# Shaping a nanobody to a helical site on a MerR regulator

How can a binder grip a surface that offers mostly small nonpolar side chains, with negative charge right beside them? Alanine and glycine give little to hold, while glutamate is costly to pull out of water without a polar partner. This is the problem posed by a largely helical site on a MerR family transcriptional regulator from Deinococcus.

Target sequence: MSAPIPLSIQEAAARLGVSPHTLRYYDREGLLDVPRASGGERRYSERELTLLRFLLHLRGTGMGMAGLRAYMALVREGEHTAPERRALLVAHEREVEARLLELQADLGAIRAKIARYDAHLGCDGAPARPVLDGPVLAAQRAAPPEVNA

The starting binder is a 125-residue nanobody: DVQLVESGGGLVQPGGSLRLSCAASGRPVIVRAMGWFRQAPGKAREFVVAIDVFGKTIDAVSLEGRFTISRDNAKNTVYLQINSLRPEDTAVYYCASGPPVIPDVGTFTSGVAYWGQGTLVTVSS

Predicted structure:
Amino acid sequence: MSAPIPLSIQEAAARLGVSPHTLRYYDREGLLDVPRASGGERRYSERELTLLRFLLHLRGTGMGMAGLRAYMALVREGEHTAPERRALLVAHEREVEARLLELQADLGAIRAKIARYDAHLGCDGAPARPVLDGPVLAAQRAAPPEVNA
Amino acid sequence: DVQLVESGGGLVQPGGSLRLSCAASGRPVIVRAMGWFRQAPGKAREFVVAIDVFGKTIDAVSLEGRFTISRDNAKNTVYLQINSLRPEDTAVYYCASGPPVIPDVGTFTSGVAYWGQGTLVTVSS
Repeated sequence: MSAPIPLSIQEAAARLGVSPHTLRYYDREGLLDVPRASGGERRYSERELTLLRFLLHLRGTGMGMAGLRAYMALVREGEHTAPERRALLVAHEREVEARLLELQADLGAIRAKIARYDAHLGCDGAPARPVLDGPVLAAQRAAPPEVNA
Repeated sequence: DVQLVESGGGLVQPGGSLRLSCAASGRPVIVRAMGWFRQAPGKAREFVVAIDVFGKTIDAVSLEGRFTISRDNAKNTVYLQINSLRPEDTAVYYCASGPPVIPDVGTFTSGVAYWGQGTLVTVSS
């Protein structure tokens, strides 16, 4: 059974799949104002977990701290900043798409090298290994492996 | 409402350096792209350099990298470092605030929502 909300920092880190150090860093950098109990320990509600999960997505796709700070500052200003927040995410989307294309090209080069070794070693028809489909350009395709929420 | 106040202009000799400041109020500089423009006497205002919320910078290629933008989030201030000053750099320098990202110079320029009053830089021997 999962621990009840609000979570301690250890419980939140475990649930998000990160270290407690990561969560302490985000709090020190002012990304998210995490409430504290009277003893000073951080308390993570569903709201904090939802925001952190999204920030971890942004971080995992390569957004730097400047972008994370700008996004959260806009969130704190209120609903009226939705167009500015959208503009930030659209710009980030373009950067992620560019990285995906580069990574796909690099994967293609790796696969070509493997094929040359297969041919050189006489391994035509080698046992199947899991491979991902071609370019991932649409949102309906699965995220690249190893991207944490 | 955003207000931008430039300072640091003055008389400098060719080859010198100067640092201009732009103190912003109203909104944090981290949520908008910030930039510098200049207007020489009798000429149109021209783009110098800008920095977006991600820290990405774009500068006018004709200025040969002599102009560097930076910001200090704690002071809510943006800076323009001008090196190797030339007489043709004589102009009123304006701080500007636009949307959060800078797709290109033209889009940034047309998207500027707030302008400072300007600070005069005079380069003479």

Numbering runs sequentially along each chain and follows no antibody scheme. Every structure and binding outcome here is computed, and nothing has been measured. Each mutant is made from the best design so far and compared with it.

## CDR1 and CDR3 along the helices

P28K replaces a CDR1 proline that only grazes the target's E77. With this replacement, predicted binding improves, and it is carried forward. The lysine also just brushes E77, so contacts do not explain the gain. Positive charge near an acidic patch may help, as may a freer backbone.

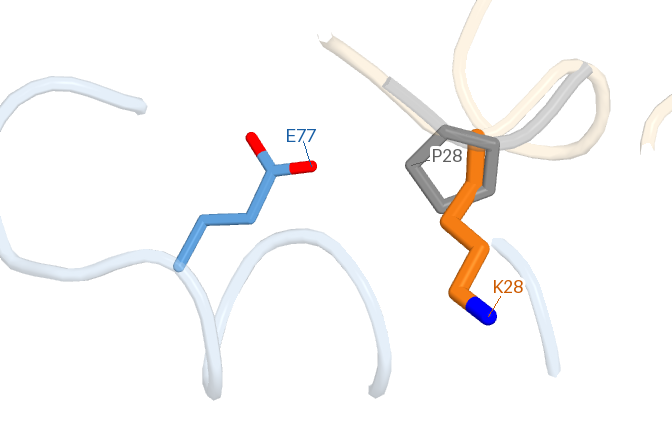
P28K beside the target's E77, with the old side chain gray, the new one orange and target residues blue. Here and below, any dashes link polar atoms that lie close in one sampled model; the text goes by what most predictions agree on, which may be fewer bonds.

V101R changes a CDR3 valine that rests on the target's A91. It sharply weakens predicted binding and is dropped. The model cannot place this mutant reliably, perhaps because a long, charged arginine does not fit where a compact valine meets the helix.

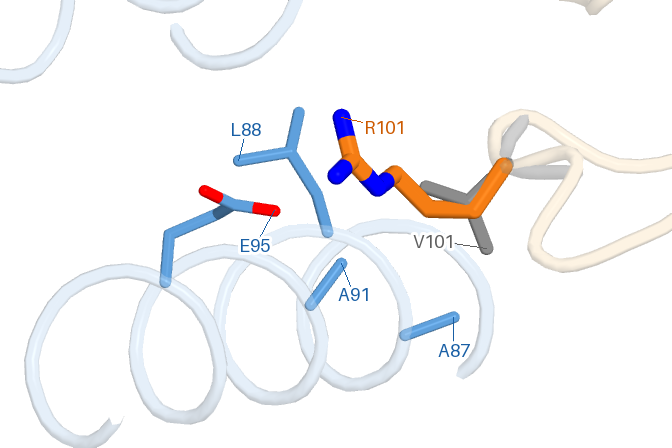
V101R laid onto the earlier design's pose, near the target's A87, L88, A91 and E95.

R32K swaps one positive residue for another in CDR1, where the arginine forms a salt bridge with the target's E84. The computed verdict is reduced binding, so arginine stays. Lysine keeps the bridge, but the binder's I30 loses contact with the target's R69, suggesting a shift in how the loop sits.

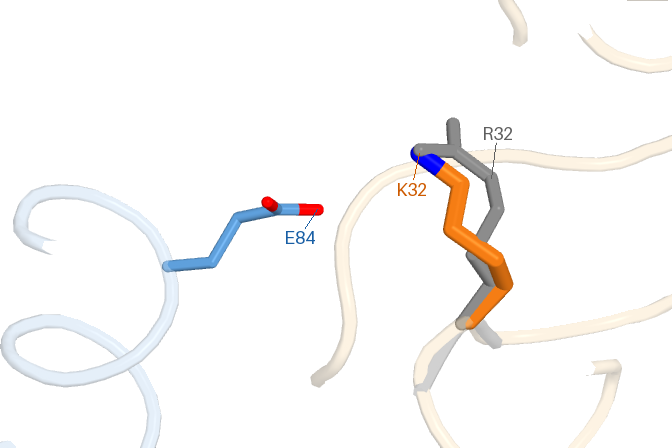
R32K beside the target's E84.

I30L alters a CDR1 isoleucine lying against the target's R69 and A73. The prediction rates it strongly detrimental, and it is discarded. No dependable pose emerges. Leucine has the same volume but branches farther from the backbone, so shape probably matters here.

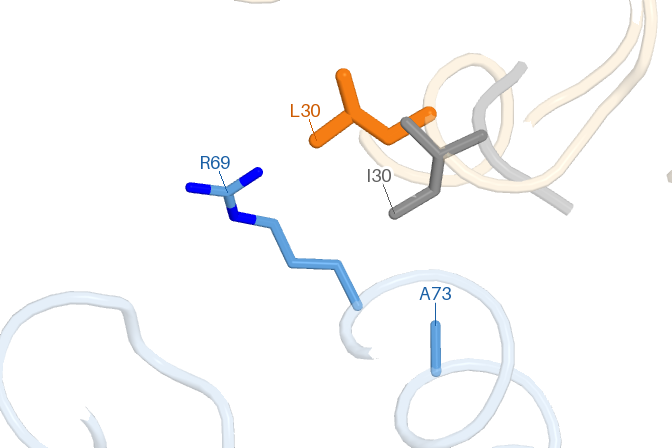
I30L near the target's R69 and A73.

## The nonpolar patch and the glutamates beside it

F54Y adds a hydroxyl to the CDR2 phenylalanine that nestles among the target's M63, G67, L88 and A91. The thing to know is that it greatly weakens the modelled interaction, so it is not kept. Its placement is uncertain. The hydroxyl may crowd this nonpolar patch or be buried without a hydrogen-bond partner.

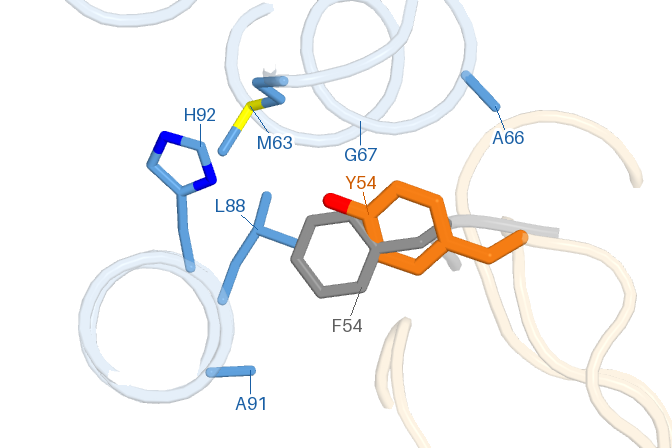
F54Y among the target's M63, A66, G67, L88, A91 and H92.

K28P/P100A restores proline in place of the lysine that skims the target's E77, and replaces a CDR3 proline that leans on the target's E84. Predicted binding is far weaker than that of the best design so far, and both replacements are dropped. Neither new residue holds a lasting contact. Undoing P28K presumably costs something, and alanine may loosen CDR3, but their shares are unclear.

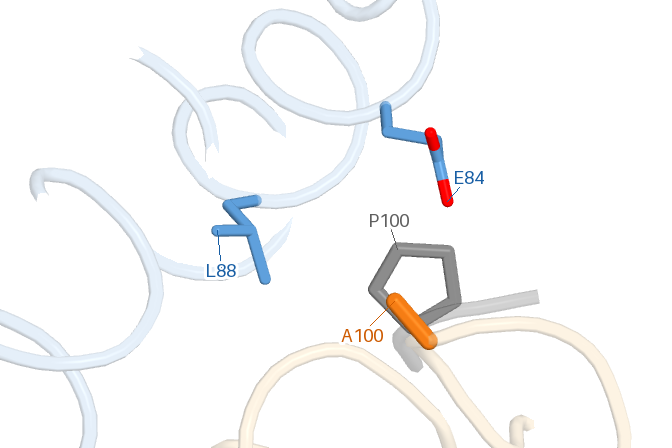
P100A near the target's E84 and L88.

F54L puts an aliphatic side chain in place of the ring that meets the target's M63, G67, L88 and A91. With it, predicted binding weakens greatly, so phenylalanine remains. Leucine still reaches M63, L88 and A91 but loses G67. Glycine leaves the helix backbone exposed, and a flat ring probably covers it better.

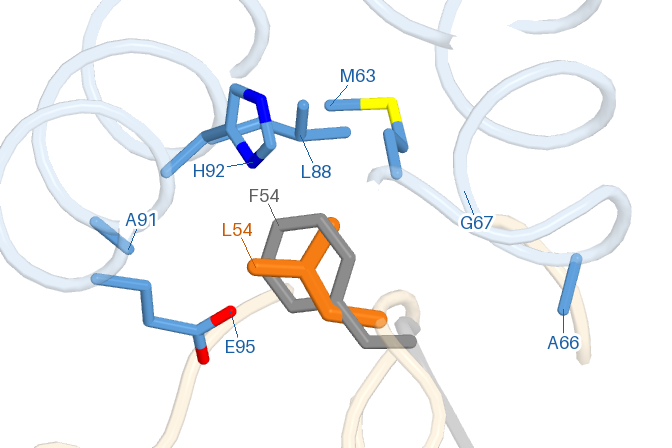
F54L among target residues including M63, G67, L88 and A91.

R27Q/K56R changes the CDR1 arginine that forms salt bridges with the target's E77 and E84, along with a CDR2 lysine in faint contact with the target's E95. The pair severely weakens computed binding and is set aside. No trustworthy complex is found. Neutral glutamine cannot form salt bridges, a plausible cause, although K56R may contribute.

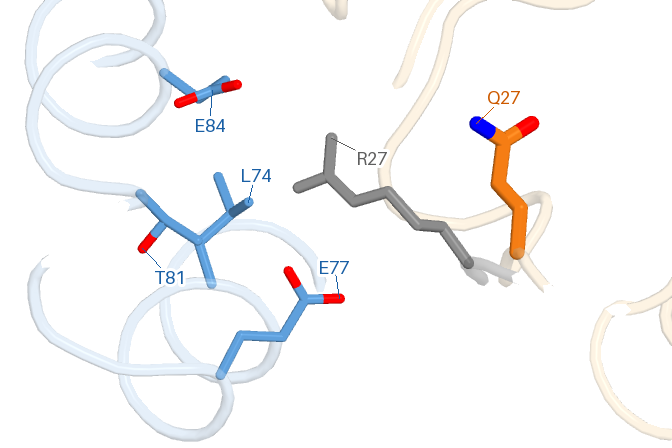
R27Q near the target's L74, E77, T81 and E84.

## Around and across the contact surface

G55E gives a side chain to a CDR2 glycine that has no consistent contact with the target. The predicted verdict is improved binding, and E55 joins K28 in the best design so far. The glutamate lies against the target's A66. Its methylene groups may extend the contact surface while its charge stays in water.

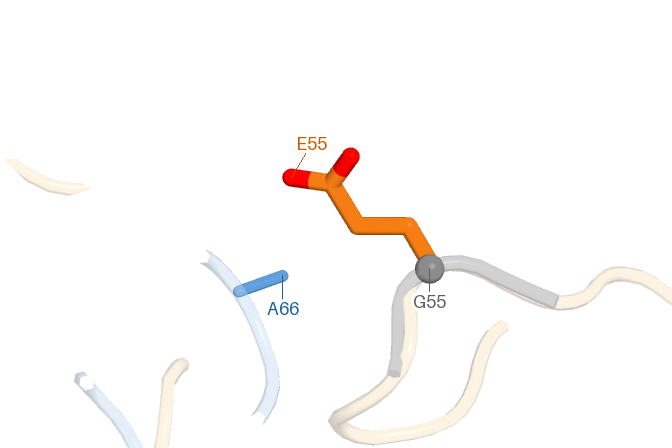
G55E beside the target's A66.

R32M/P103I replaces the arginine paired with the target's E84 and a CDR3 proline that makes no regular contact. The prediction rates the pair beneficial, and both are carried forward. Neither new residue touches the target consistently, so the gain is unexplained and cannot be assigned to either. Together with R32K, this suggests that the salt bridge from position 32 is neither sufficient nor indispensable.

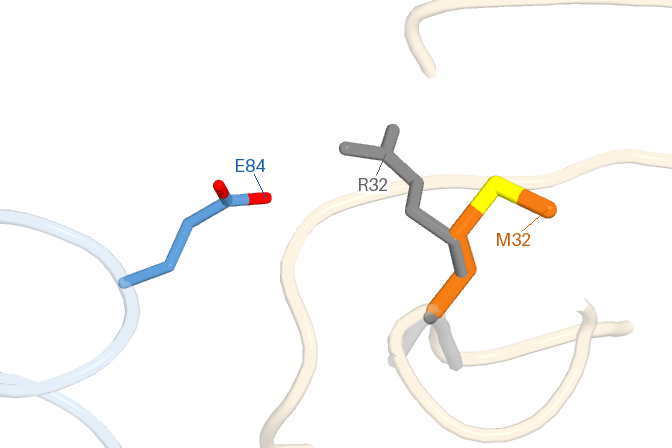
R32M near the target's E84.

R27F substitutes an aromatic ring for the arginine that lies along the target's E77 and bridges to both E77 and E84. In the model, it greatly weakens the interaction, so it is dropped. The mutant has no reliable pose. A ring offers surface for packing but no positive charge, which these carboxylates probably need.

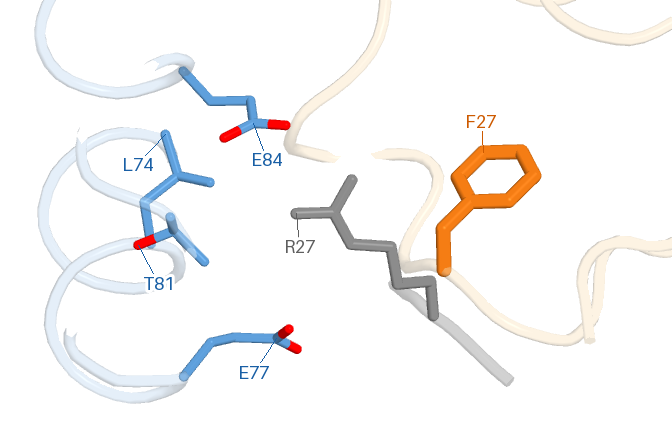
R27F near the target's L74, E77, T81 and E84.

F54G/V101P removes the ring seated among the target's M63, G67, L88 and A91, and changes the valine that also meets A91. Computed binding is much weaker than that of the best design so far, and neither replacement is kept. The model settles on no clear complex. Glycine would leave the patch uncovered and proline could bend CDR3, but the effects cannot be separated.

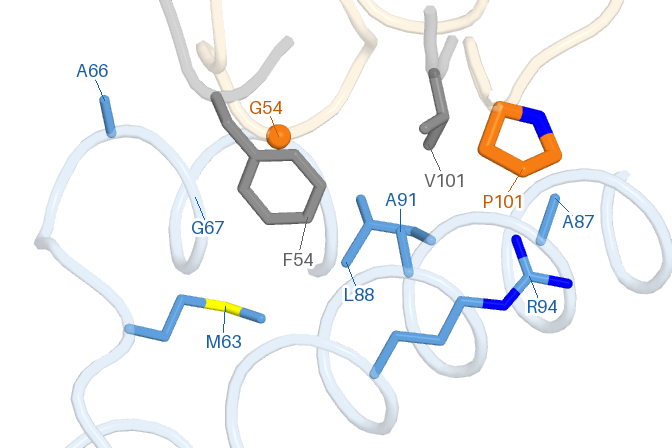
F54G/V101P near target residues including M63, G67, A87, L88 and A91.

V31Y/V53N replaces a CDR1 valine touching the target's A73 and L74 and a CDR2 valine touching the target's A70 and L88. With these replacements, predicted binding falls steeply, and both valines stay. No convincing pose is obtained. Tyrosine may be too bulky, asparagine too polar, or both.

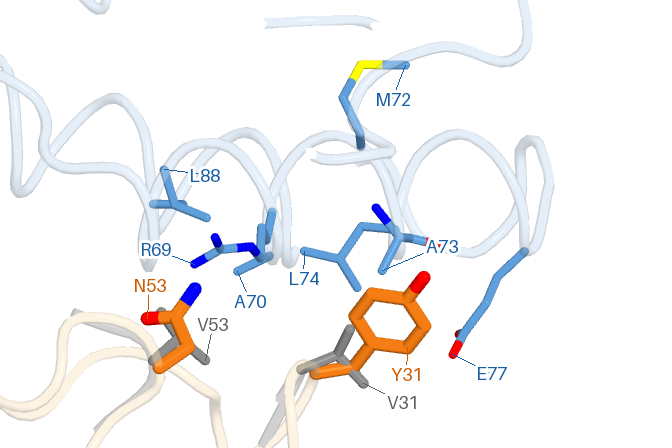
V31Y/V53N laid onto the earlier design's pose, near target residues including A70, A73, L74 and L88.

## CDR3's flank and the helix-facing side chains

V112A trims a CDR3 valine that has no persistent contact with the target. It has essentially no effect on predicted binding and is not adopted. Alanine also stays clear of the target, as might be expected away from the interface.

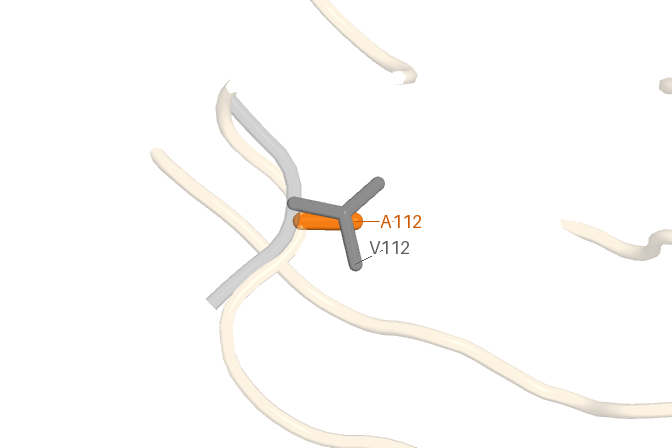
V112A, with no target residue close enough to be drawn.

I30V shortens the CDR1 isoleucine, which now rests on the target's A73. The computed verdict is roughly unchanged binding, and isoleucine is retained. Valine contacts the target's R69 instead. Both residues branch at the beta carbon, unlike leucine, so that shape seems to matter more than length.

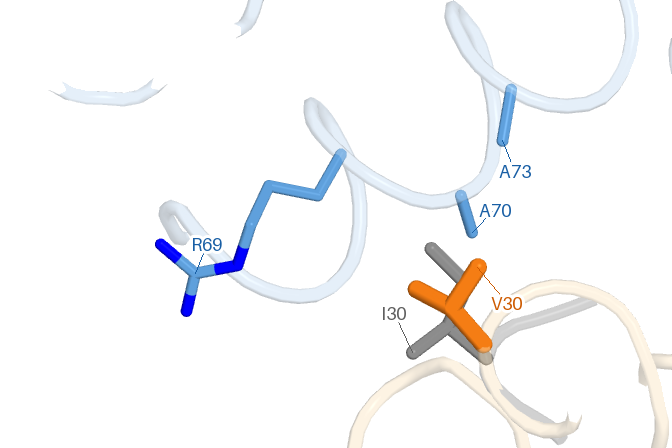
I30V near the target's R69, A70 and A73.

R27W brings a large indole to the position where arginine pairs with the target's E77 and E84. The prediction rates it highly detrimental, and it is discarded. Again the pose is unreliable. Tryptophan can donate a hydrogen bond, but like glutamine and phenylalanine it is uncharged, the likely common weakness.

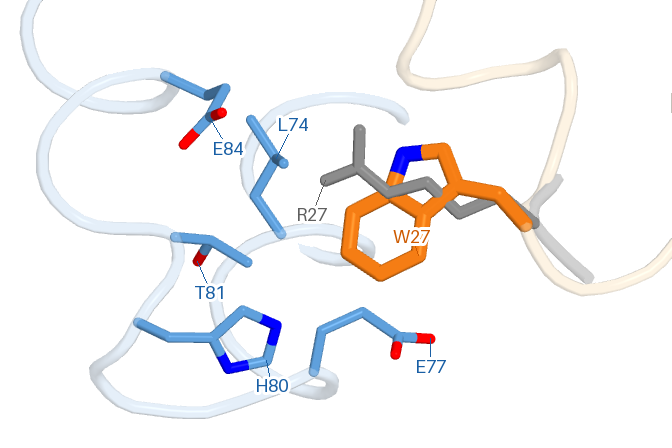
R27W near the target's L74, E77, H80, T81 and E84.

V53E puts a carboxylate in place of the CDR2 valine lying against the target's A70 and L88. It greatly weakens the modelled interaction and is not kept. The model cannot position this mutant with confidence. Burying a charge against nonpolar side chains is probably too costly, and polarity may also have hurt the mutant carrying V53N.

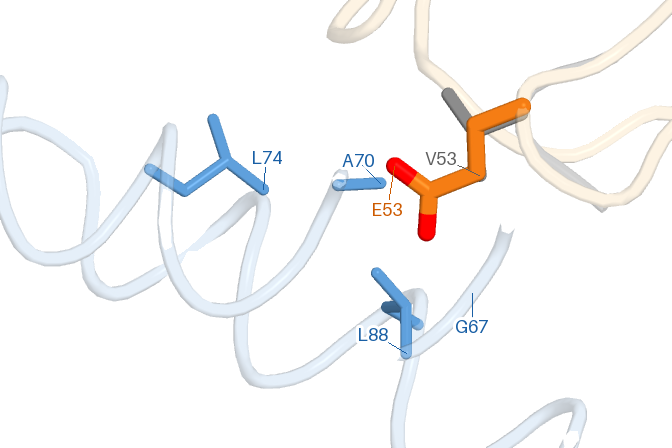
V53E laid onto the earlier design's pose, near the target's G67, A70, L74 and L88.

## The whole interface

The best design overall carries P28K/R32M/G55E/P103I. Its predicted binding is far better than that of the starting nanobody, and its interface is modelled with confidence.

Final sequence: DVQLVESGGGLVQPGGSLRLSCAASGRKVIVMAMGWFRQAPGKAREFVVAIDVFEKTIDAVSLEGRFTISRDNAKNTVYLQINSLRPEDTAVYYCASGPPVIIDVGTFTSGVAYWGQGTLVTVSS

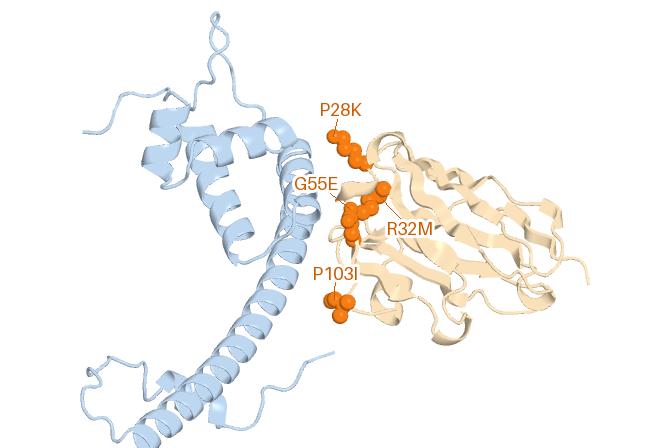
The final complex, with the target pale blue, the binder pale orange and side chains that differ from the start as orange spheres.

The predictions favor a closely fitted nonpolar surface with a well-placed positive charge beside it. The binder's F54 covers the target's M63, G67, L88 and A91, where neither tyrosine nor leucine can stand in. The binder's R27 pairs with the target's E77 and E84, and every mutant lacking that arginine fares much worse.

Compact nonpolar side chains are favored along the helices: a beta-branched residue at binder position 30 near the target's R69 and A73, and valines at 31, 53 and 101 against the target's A73/L74, A70/L88 and A91 respectively. The binder's P100 rests on the target's E84, though the evidence for it and for V31 comes only from paired replacements.

The predicted gains lie around this core, with lysine at binder position 28, glutamate at 55, and M32 together with I103. The predictions argue against charge at binder positions 53 and 101, against losing the charge at 27, and against assuming that a chemically similar residue will fit the same space.